The target was the antibiotic biosynthesis monooxygenase from Acetobacteraceae: MAGELTVIAELSIPPENREKFLEMCAYDSKHSNADEPDCHSFDVMTSNEDPNLIVLVEIYRDQAAFDVHLKTPHFQKFAEAVKTLGAKENNVRFFTRTAP

The starting nanobody, numbered sequentially along its chain, was: EVQLVESGGGLVQPGGSLRLSCAASGVTFFFNAMGWFRQAPGKGREFVATHERIYPGDRTNYADSVKGRFTISRDNAGNSVYLQMNSLRAEDTAVYYCLFIGGPLPDSPDAEKYWGQGTQVTVSS

The predicted pose of the binder on its target:
Amino acid sequence: MAGELTVIAELSIPPENREKFLEMCAYDSKHSNADEPDCHSFDVMTSNEDPNLIVLVEIYRDQAAFDVHLKTPHFQKFAEAVKTLGAKENNVRFFTRTAP
Amino acid sequence: EVQLVESGGGLVQPGGSLRLSCAASGVTFFFNAMGWFRQAPGKGREFVATHERIYPGDRTNYADSVKGRFTISRDNAGNSVYLQMNSLRAEDTAVYYCLFIGGPLPDSPDAEKYWGQGTQVTVSS
Repeated sequence: MAGELTVIAELSIPPENREKFLEMCAYDSKHSNADEPDCHSFDVMTSNEDPNLIVLVEIYRDQAAFDVHLKTPHFQKFAEAVKTLGAKENNVRFFTRTAP
Repeated sequence: EVQLVESGGGLVQPGGSLRLSCAASGVTFFFNAMGWFRQAPGKGREFVATHERIYPGDRTNYADSVKGRFTISRDNAGNSVYLQMNSLRAEDTAVYYCLFIGGPLPDSPDAEKYWGQGTQVTVSS
């Protein structure tokens, strides 16, 4: 039984690059929603406890849709920004949506 | 930038065991691969084992010559990789190099490769 794939990525960012990094997160979110039919949502969130901790909550139809996302030009541009702005992916977690 | 620190090499008798360690620092992307290659005198570098951190689950790969004798593993943080080498033979004598491959797409030509300095393993009676 197929459920949507939820991807939760946690990233740390040096404070001096936070605003530029958030702009790149928004860029990835905008194009993921606009250009990927099987990206169902892509939300960018900041931690209320640590302003330099960013969480991306991404929902895709399935694994194949996530694999497509990883090959898009907007993801590649975001990934370059992660490197150049000194961000670090602390973890990436995967969940199957069972409700609603 | 990724830096690799290797340890665990040495001199051991045939049939003995060694455990190699490689610690990575400066890791940016969650998905990456770490592993071991070896180089015997007068030969090119030969693949030994890899541990790929991928979704839906991690994957290990081994050269045929070491299957059943060597085991690759990674710590919880995924920044250190280990090679448990059992039932060592004279032909396992080589410099063992840690390899790190990191980037958003680990199979792409743009993936960054980093090599350790190497640690000598000598299997001799």

All structures and changes in binding described here came from computation, not from measurement.

## Round 1: T28S/F29L

T28S/F29L in CDR1 made the modelled interaction much weaker. T28 had formed a backbone-to-backbone hydrogen bond with target E89, while F29 lay against target A79, V82 and E89. The variant could not be placed reliably. Serine keeps the same backbone atoms, so losing the aromatic ring was a plausible cause, although neither substitution was tested alone.

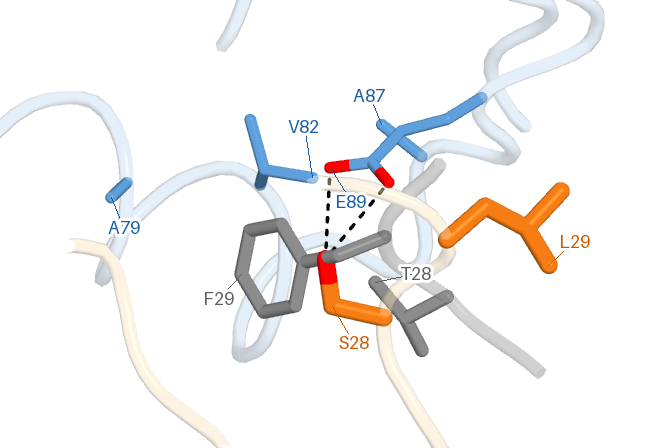
T28S/F29L near target A79, V82, A87 and E89, with old side chains in gray, new ones in orange and target residues in blue. Throughout, dashed lines are the polar contacts of just the one model drawn; the text follows the consensus of the predictions, so the two can differ.

## Round 2: F30M

With F30M, also in CDR1, predicted binding was sharply reduced. F30 had rested on the target strand at N91 and V92 and hydrogen-bonded to E89 through its backbone. Methionine gave no dependable binding mode. It is hydrophobic but flexible, suggesting that this site needed the flat, rigid shape of a ring.

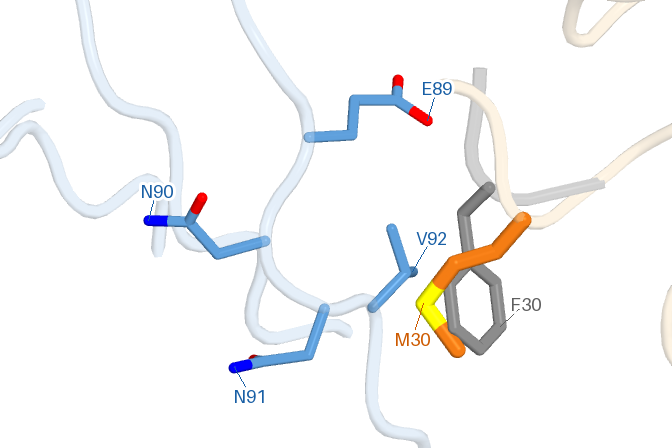
F30M beside target E89, N90, N91 and V92.

## Round 3: P56Q

P56Q in CDR2 improved predicted binding and became the baseline. Neither proline nor glutamine made a consistent target contact, but the neighbouring Y55 traded contact with target Q63 for D67. Removing proline's backbone constraint may have let the loop settle differently, though the contacts did not clearly explain the gain.

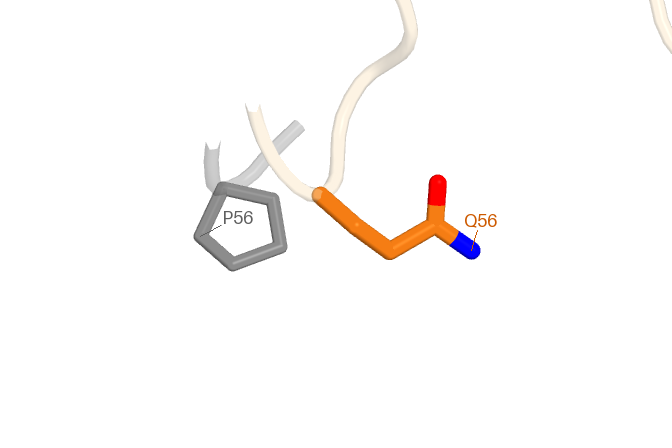
P56Q, with no target residue close enough to be drawn.

## Round 4: F31L/Y55G

The modelled interface deteriorated badly with F31L/Y55G. In CDR1, F31 had covered target V92 and F94; in CDR2, Y55 had spanned target F66, D67, L70 and F94. The variant found no convincing position on the target. Removing both rings may have left too little to fill this largely hydrophobic patch in this version of the binder.

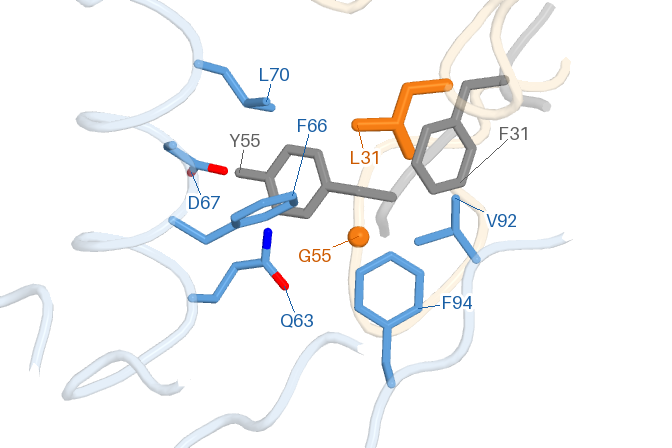
F31L/Y55G with target Q63, F66, D67, L70, V92 and F94.

## Round 5: Y55G/G102D

Y55G/G102D also greatly reduced predicted binding. The tyrosine's broad contact with the target helix and F94 was given up, and a charge entered CDR3 where G102 had made no lasting contact. With no trustworthy model of the complex, the two effects could not be separated.

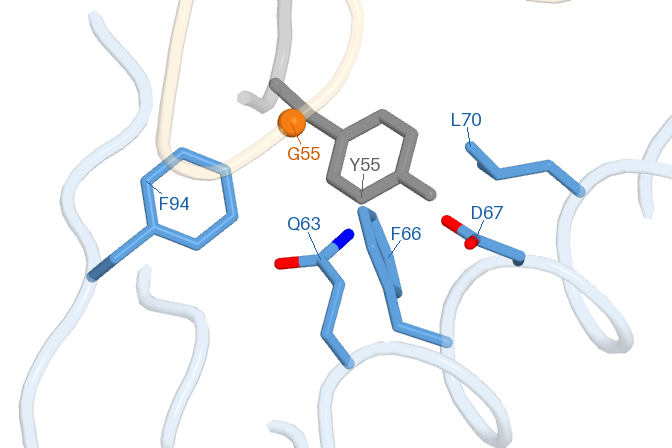
Y55G near target Q63, F66, D67, L70 and F94.

## Round 6: F31V/L105R

After F31V/L105R, the modelled interaction was far weaker. F31 had met target V92 and F94, and L105 in CDR3 had touched target L70. The variant's placement was uncertain. Valine has a short reach and arginine brings a charge to a nonpolar contact, so either could have been responsible.

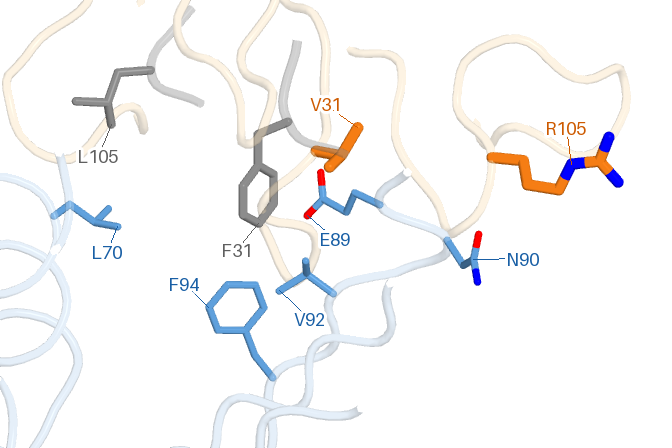
F31V/L105R with target L70, E89, N90, V92 and F94.

## Round 7: A33I/Y55G

A33I/Y55G strengthened the modelled interaction, and both substitutions were carried forward. Position 33 in CDR1 had no stable target contact before or after, and G55 only grazed target Q63 and F94. The gains came nearby: binder F31 reached target F66, while binder Q56 hydrogen-bonded to target Q63 and settled against F94.

Y55G had accompanied large losses in rounds 4 and 5, so context evidently mattered. Isoleucine may have supported the loops from within while glycine made room for its neighbours, but A33I was never tested alone.

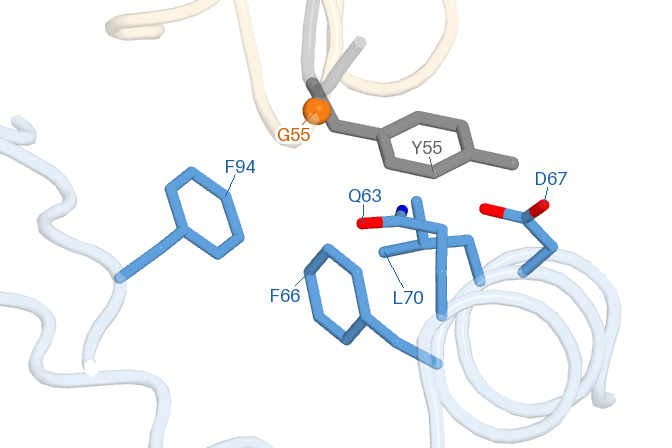
Y55G beside target Q63, F66, D67, L70 and F94.

## Round 8: F29Y/G55Y

Predicted binding fell steeply with F29Y/G55Y. Y29 hydrogen-bonded to the backbone of target A79 and still touched V82, but lost phenylalanine's contacts with K83 and E89. Y55 recovered its old footprint and added a hydrogen bond to target D67, while the F31 and Q56 contacts gained in round 7 disappeared. The new hydrogen bonds apparently did not repay the disruption around them.

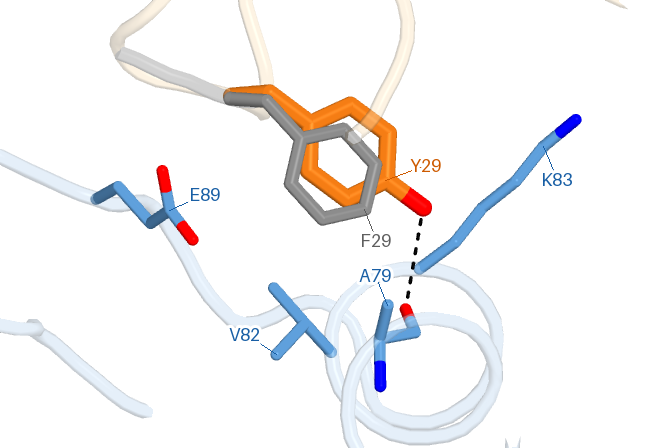
F29Y with target A79, V82, K83 and E89.

## Round 9: T28Y/F31W/G55N

T28Y/F31W/G55N left the modelled interaction weaker. Y28 kept the backbone bond to target E89 and reached K83, W31 covered the same residues as F31, and N55 hydrogen-bonded to target Q63 and D67. Binder F30 also gained contacts. However, Q56 lost its hold on target Q63 and F94, and binder P104 left target A79. A side chain at 55 may have competed with Q56, though the substitutions' separate effects were unresolved.

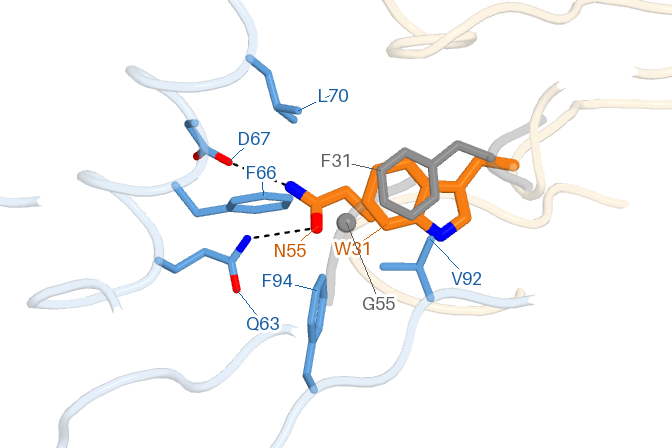
F31W/G55N near target Q63, F66, D67, L70, V92 and F94.

## Round 10: F31L/R59K/G102D

The modelled interface improved with F31L/R59K/G102D, which became the baseline. L31 retained the contacts with target F66, V92 and F94 and added a backbone hydrogen bond to E89. Binder F30 gained a backbone-to-backbone bond with E89 and closer contact with E89 and N90. These gains came despite the loss of a Q56 hydrogen bond to target Q63 and of P104's contact with A79.

Positions 59 in CDR2 and 102 in CDR3 made no persistent target contact, before or after. Leucine may have let CDR1 sit closer to the strand, but no substitution could be credited individually. F31L and G102D had both appeared in weaker designs that lacked I33, again pointing to context.

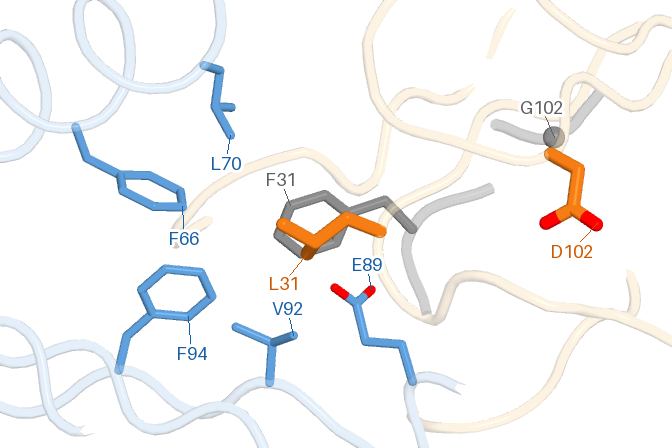
F31L/G102D with target F66, L70, E89, V92 and F94.

## Round 11: F29V/F30Y

F29V/F30Y weakened the modelled interaction considerably. V29 merely brushed target E89, abandoning the helix residues A79, V82 and K83. Y30 stayed on the strand but lost N90 and the backbone-to-backbone bond with E89, and binder V27 lost its bond to target K88. A new salt bridge from binder D102 to target K83 did not compensate. Valine was probably too short to bridge helix and strand.

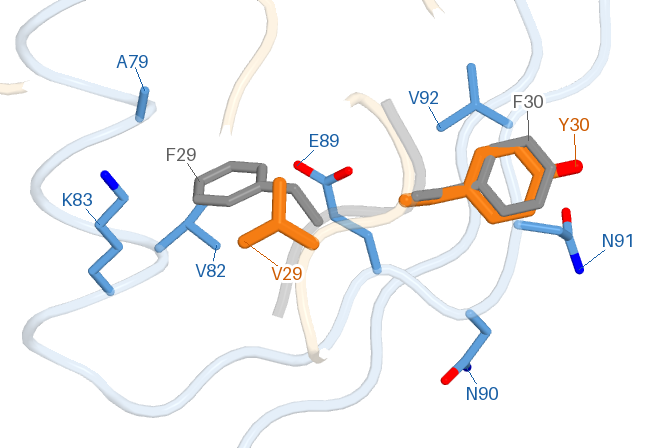
F29V/F30Y among target A79, V82, K83, E89, N90, N91 and V92.

## Round 12: L31F/I54G/G55Y

With L31F/I54G/G55Y, the modelled interface deteriorated markedly. F31 lacked leucine's contact with target F66 and its backbone bond to E89, and binder F30 loosened from E89 too. In CDR2, G54 lost isoleucine's light contacts with target Q63, F66 and L70, while Y55 lay against Q63, F66 and F94 and hydrogen-bonded to D67. The added CDR2 contacts seemed to matter less than CDR1's fit along the strand.

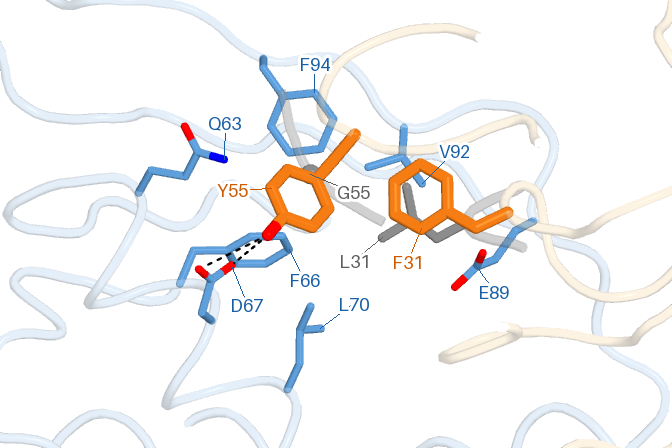
L31F/G55Y with target Q63, F66, D67, L70, E89, V92 and F94.

## Round 13: T28W/F29N/L31E

T28W/F29N/L31E drastically reduced predicted binding. It put a bulky ring where T28 paired with target E89, a small polar group where F29 met target A79 and V82, and a negative charge where L31 met target F66, V92 and F94. No reliable complex emerged. Burying polar groups against these nonpolar surfaces was probably costly.

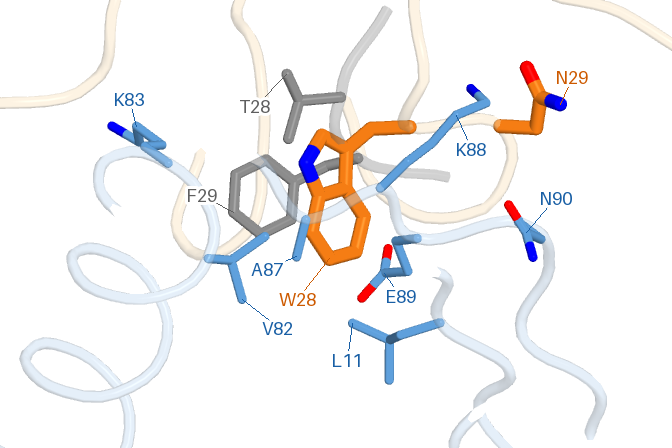
T28W/F29N laid onto the earlier design's pose, near target V82, K83, A87, K88, E89 and N90.

## Round 14: I54G

On its own, I54G made the modelled interaction much weaker. I54 had only skimmed target Q63, F66 and L70, and glycine just brushed F94. Yet losses spread across all three loops: F30's backbone pairing with target E89, Q56's contact with target F94 and L105's with target F75. This suggested that isoleucine helped hold the binding surface in shape.

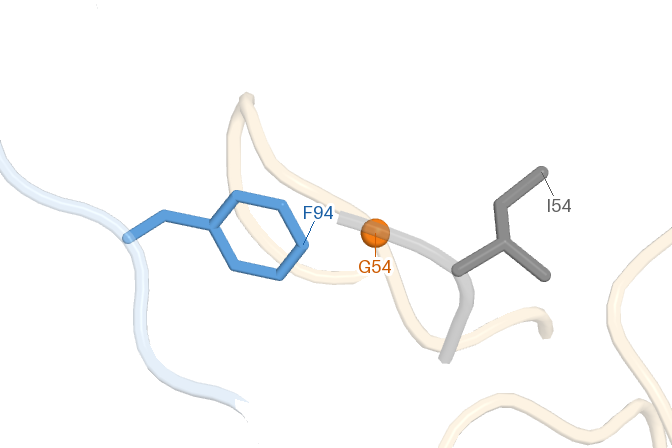
I54G near target F94, with the old binder laid onto the new pose.

## Round 15: P104A

Predicted binding dropped heavily with P104A in CDR3. Proline had nestled against target L70 and F75, whereas the alanine variant had no well-defined placement. Proline supplies both nonpolar surface and backbone rigidity, and either or both may have been needed.

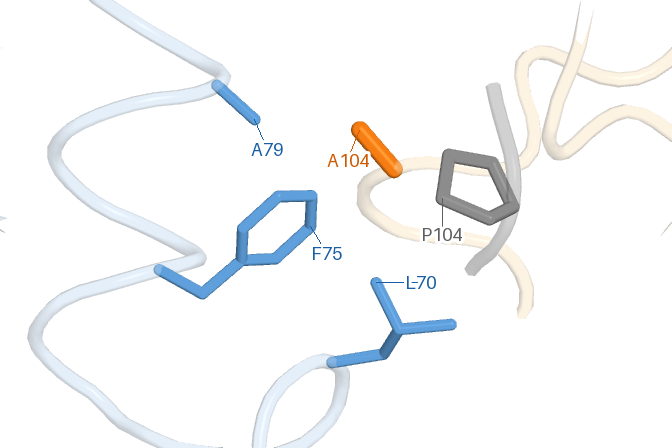
P104A laid onto the earlier design's pose, beside target L70, F75 and A79.

## Round 16: F30Y/G55L/D110Y

F30Y/G55L/D110Y reduced predicted binding. In CDR3, D110 had sat near the like-charged target E80; tyrosine removed that pairing, touched Q76 and A79, and made a backbone hydrogen bond with K83. But Y30 lost the backbone pairing with target E89, and L55 contacted only Q63. Binder F29, Q56 and L105 each shed a contact too. Any benefit at 110 may have been masked by the other substitutions.

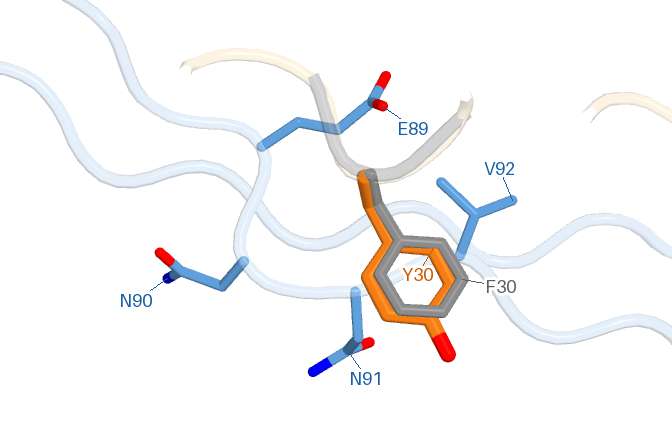
F30Y along target E89, N90, N91 and V92.

## Round 17: F29N/L105H/D110P

The modelled interaction became far weaker with F29N/L105H/D110P. N29 kept only a faint contact with target E89, and binder V27 and F30 lost backbone bonds to the strand. H105 hydrogen-bonded to the backbone of target L70 and reached K71 but gave up F75. P110 lay against target A79 and E80, without the like-charge pairing. As in round 11, shrinking residue 29 coincided with a looser CDR1.

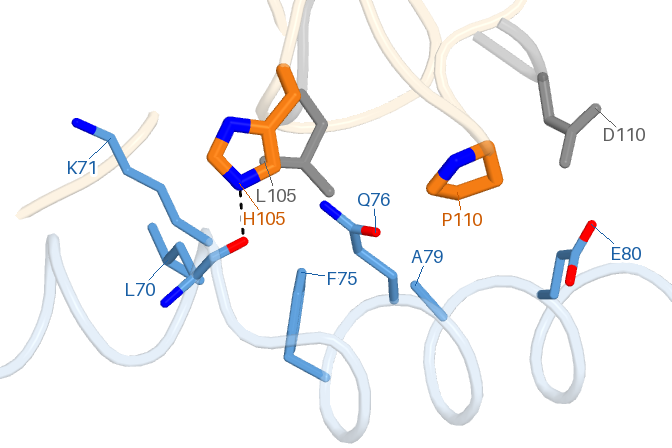
L105H/D110P with target L70, K71, F75, Q76, A79 and E80.

## Round 18: F30D/G55T

F30D/G55T caused a severe deterioration of the modelled interface. F30 had covered target E89 through V92, and G55 had lain lightly against target Q63, F66 and F94. The variant could not be positioned with confidence. Aspartate removed the ring and brought a negative charge near E89, while threonine may have crowded CDR2.

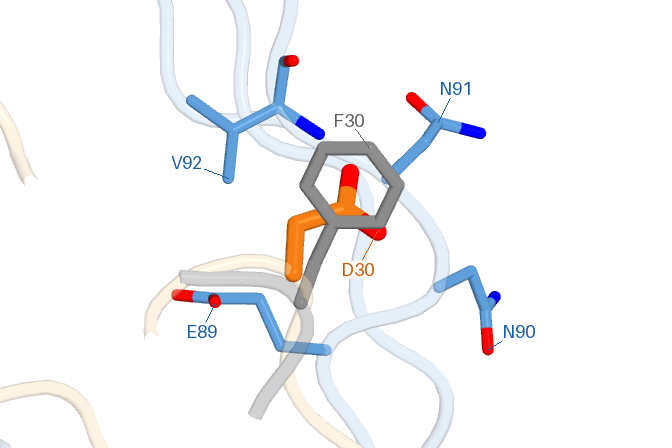
F30D laid onto the earlier design's pose, next to target E89, N90, N91 and V92.

## Round 19: G55L

G55L alone reduced predicted binding substantially. Leucine pressed against target F66 and F94, but binder L31 lost F66, and F30 lost its backbone pairing and packing with target E89. The salt bridge from D102 to target K83 reappeared without rescuing the design. Leucine seemed to occupy space that CDR1 needed.

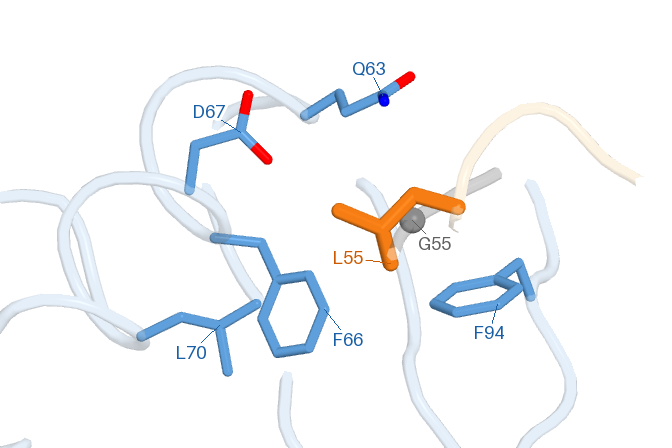
G55L near target Q63, F66, D67, L70 and F94.

## The best design and what this target wants

The best design was the baseline from round 10, carrying F31L/A33I/Y55G/P56Q/R59K/G102D. Its predicted binding was greatly improved over the start, with moderate confidence in the modelled interface.

Its sequence was: EVQLVESGGGLVQPGGSLRLSCAASGVTFFLNIMGWFRQAPGKGREFVATHERIGQGDKTNYADSVKGRFTISRDNAGNSVYLQMNSLRAEDTAVYYCLFIDGPLPDSPDAEKYWGQGTQVTVSS

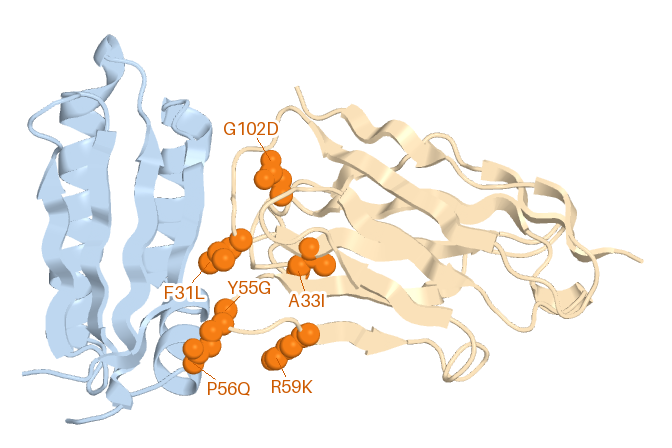
The whole final complex, with the target in pale blue, the binder in pale orange and side chains that differ from the start as orange spheres.

The predictions favored a CDR1 lying closely along the target strand, with binder residues 27, 28, 30 and 31 making backbone hydrogen bonds to K88 or E89. They favored phenylalanine at 29, bridging target A79, V82 and K83 to E89, and at 30, covering E89 through V92. Position 31 suited a hydrophobic side chain against target F66, V92 and F94, with leucine in the best design.

In CDR2, the preferred arrangement was isoleucine at 54, glycine at 55 once I33 was present, and glutamine at 56 against target Q63 and F94. In CDR3, it was P104 and L105 against the nonpolar L70 and F75 of the target, with binder E112 resting on K83. Binder D110 remained near target E80, and removing that charge was never tested alone.

The models argued against small or polar replacements at 29 and 30, trimming I54 or P104, and refilling position 55. Variants with a charged side chain at 31 or 105 also fared poorly, though only in combinations. Extra hydrogen bonds or salt bridges did not improve predicted binding when CDR1 lost its fit along the strand.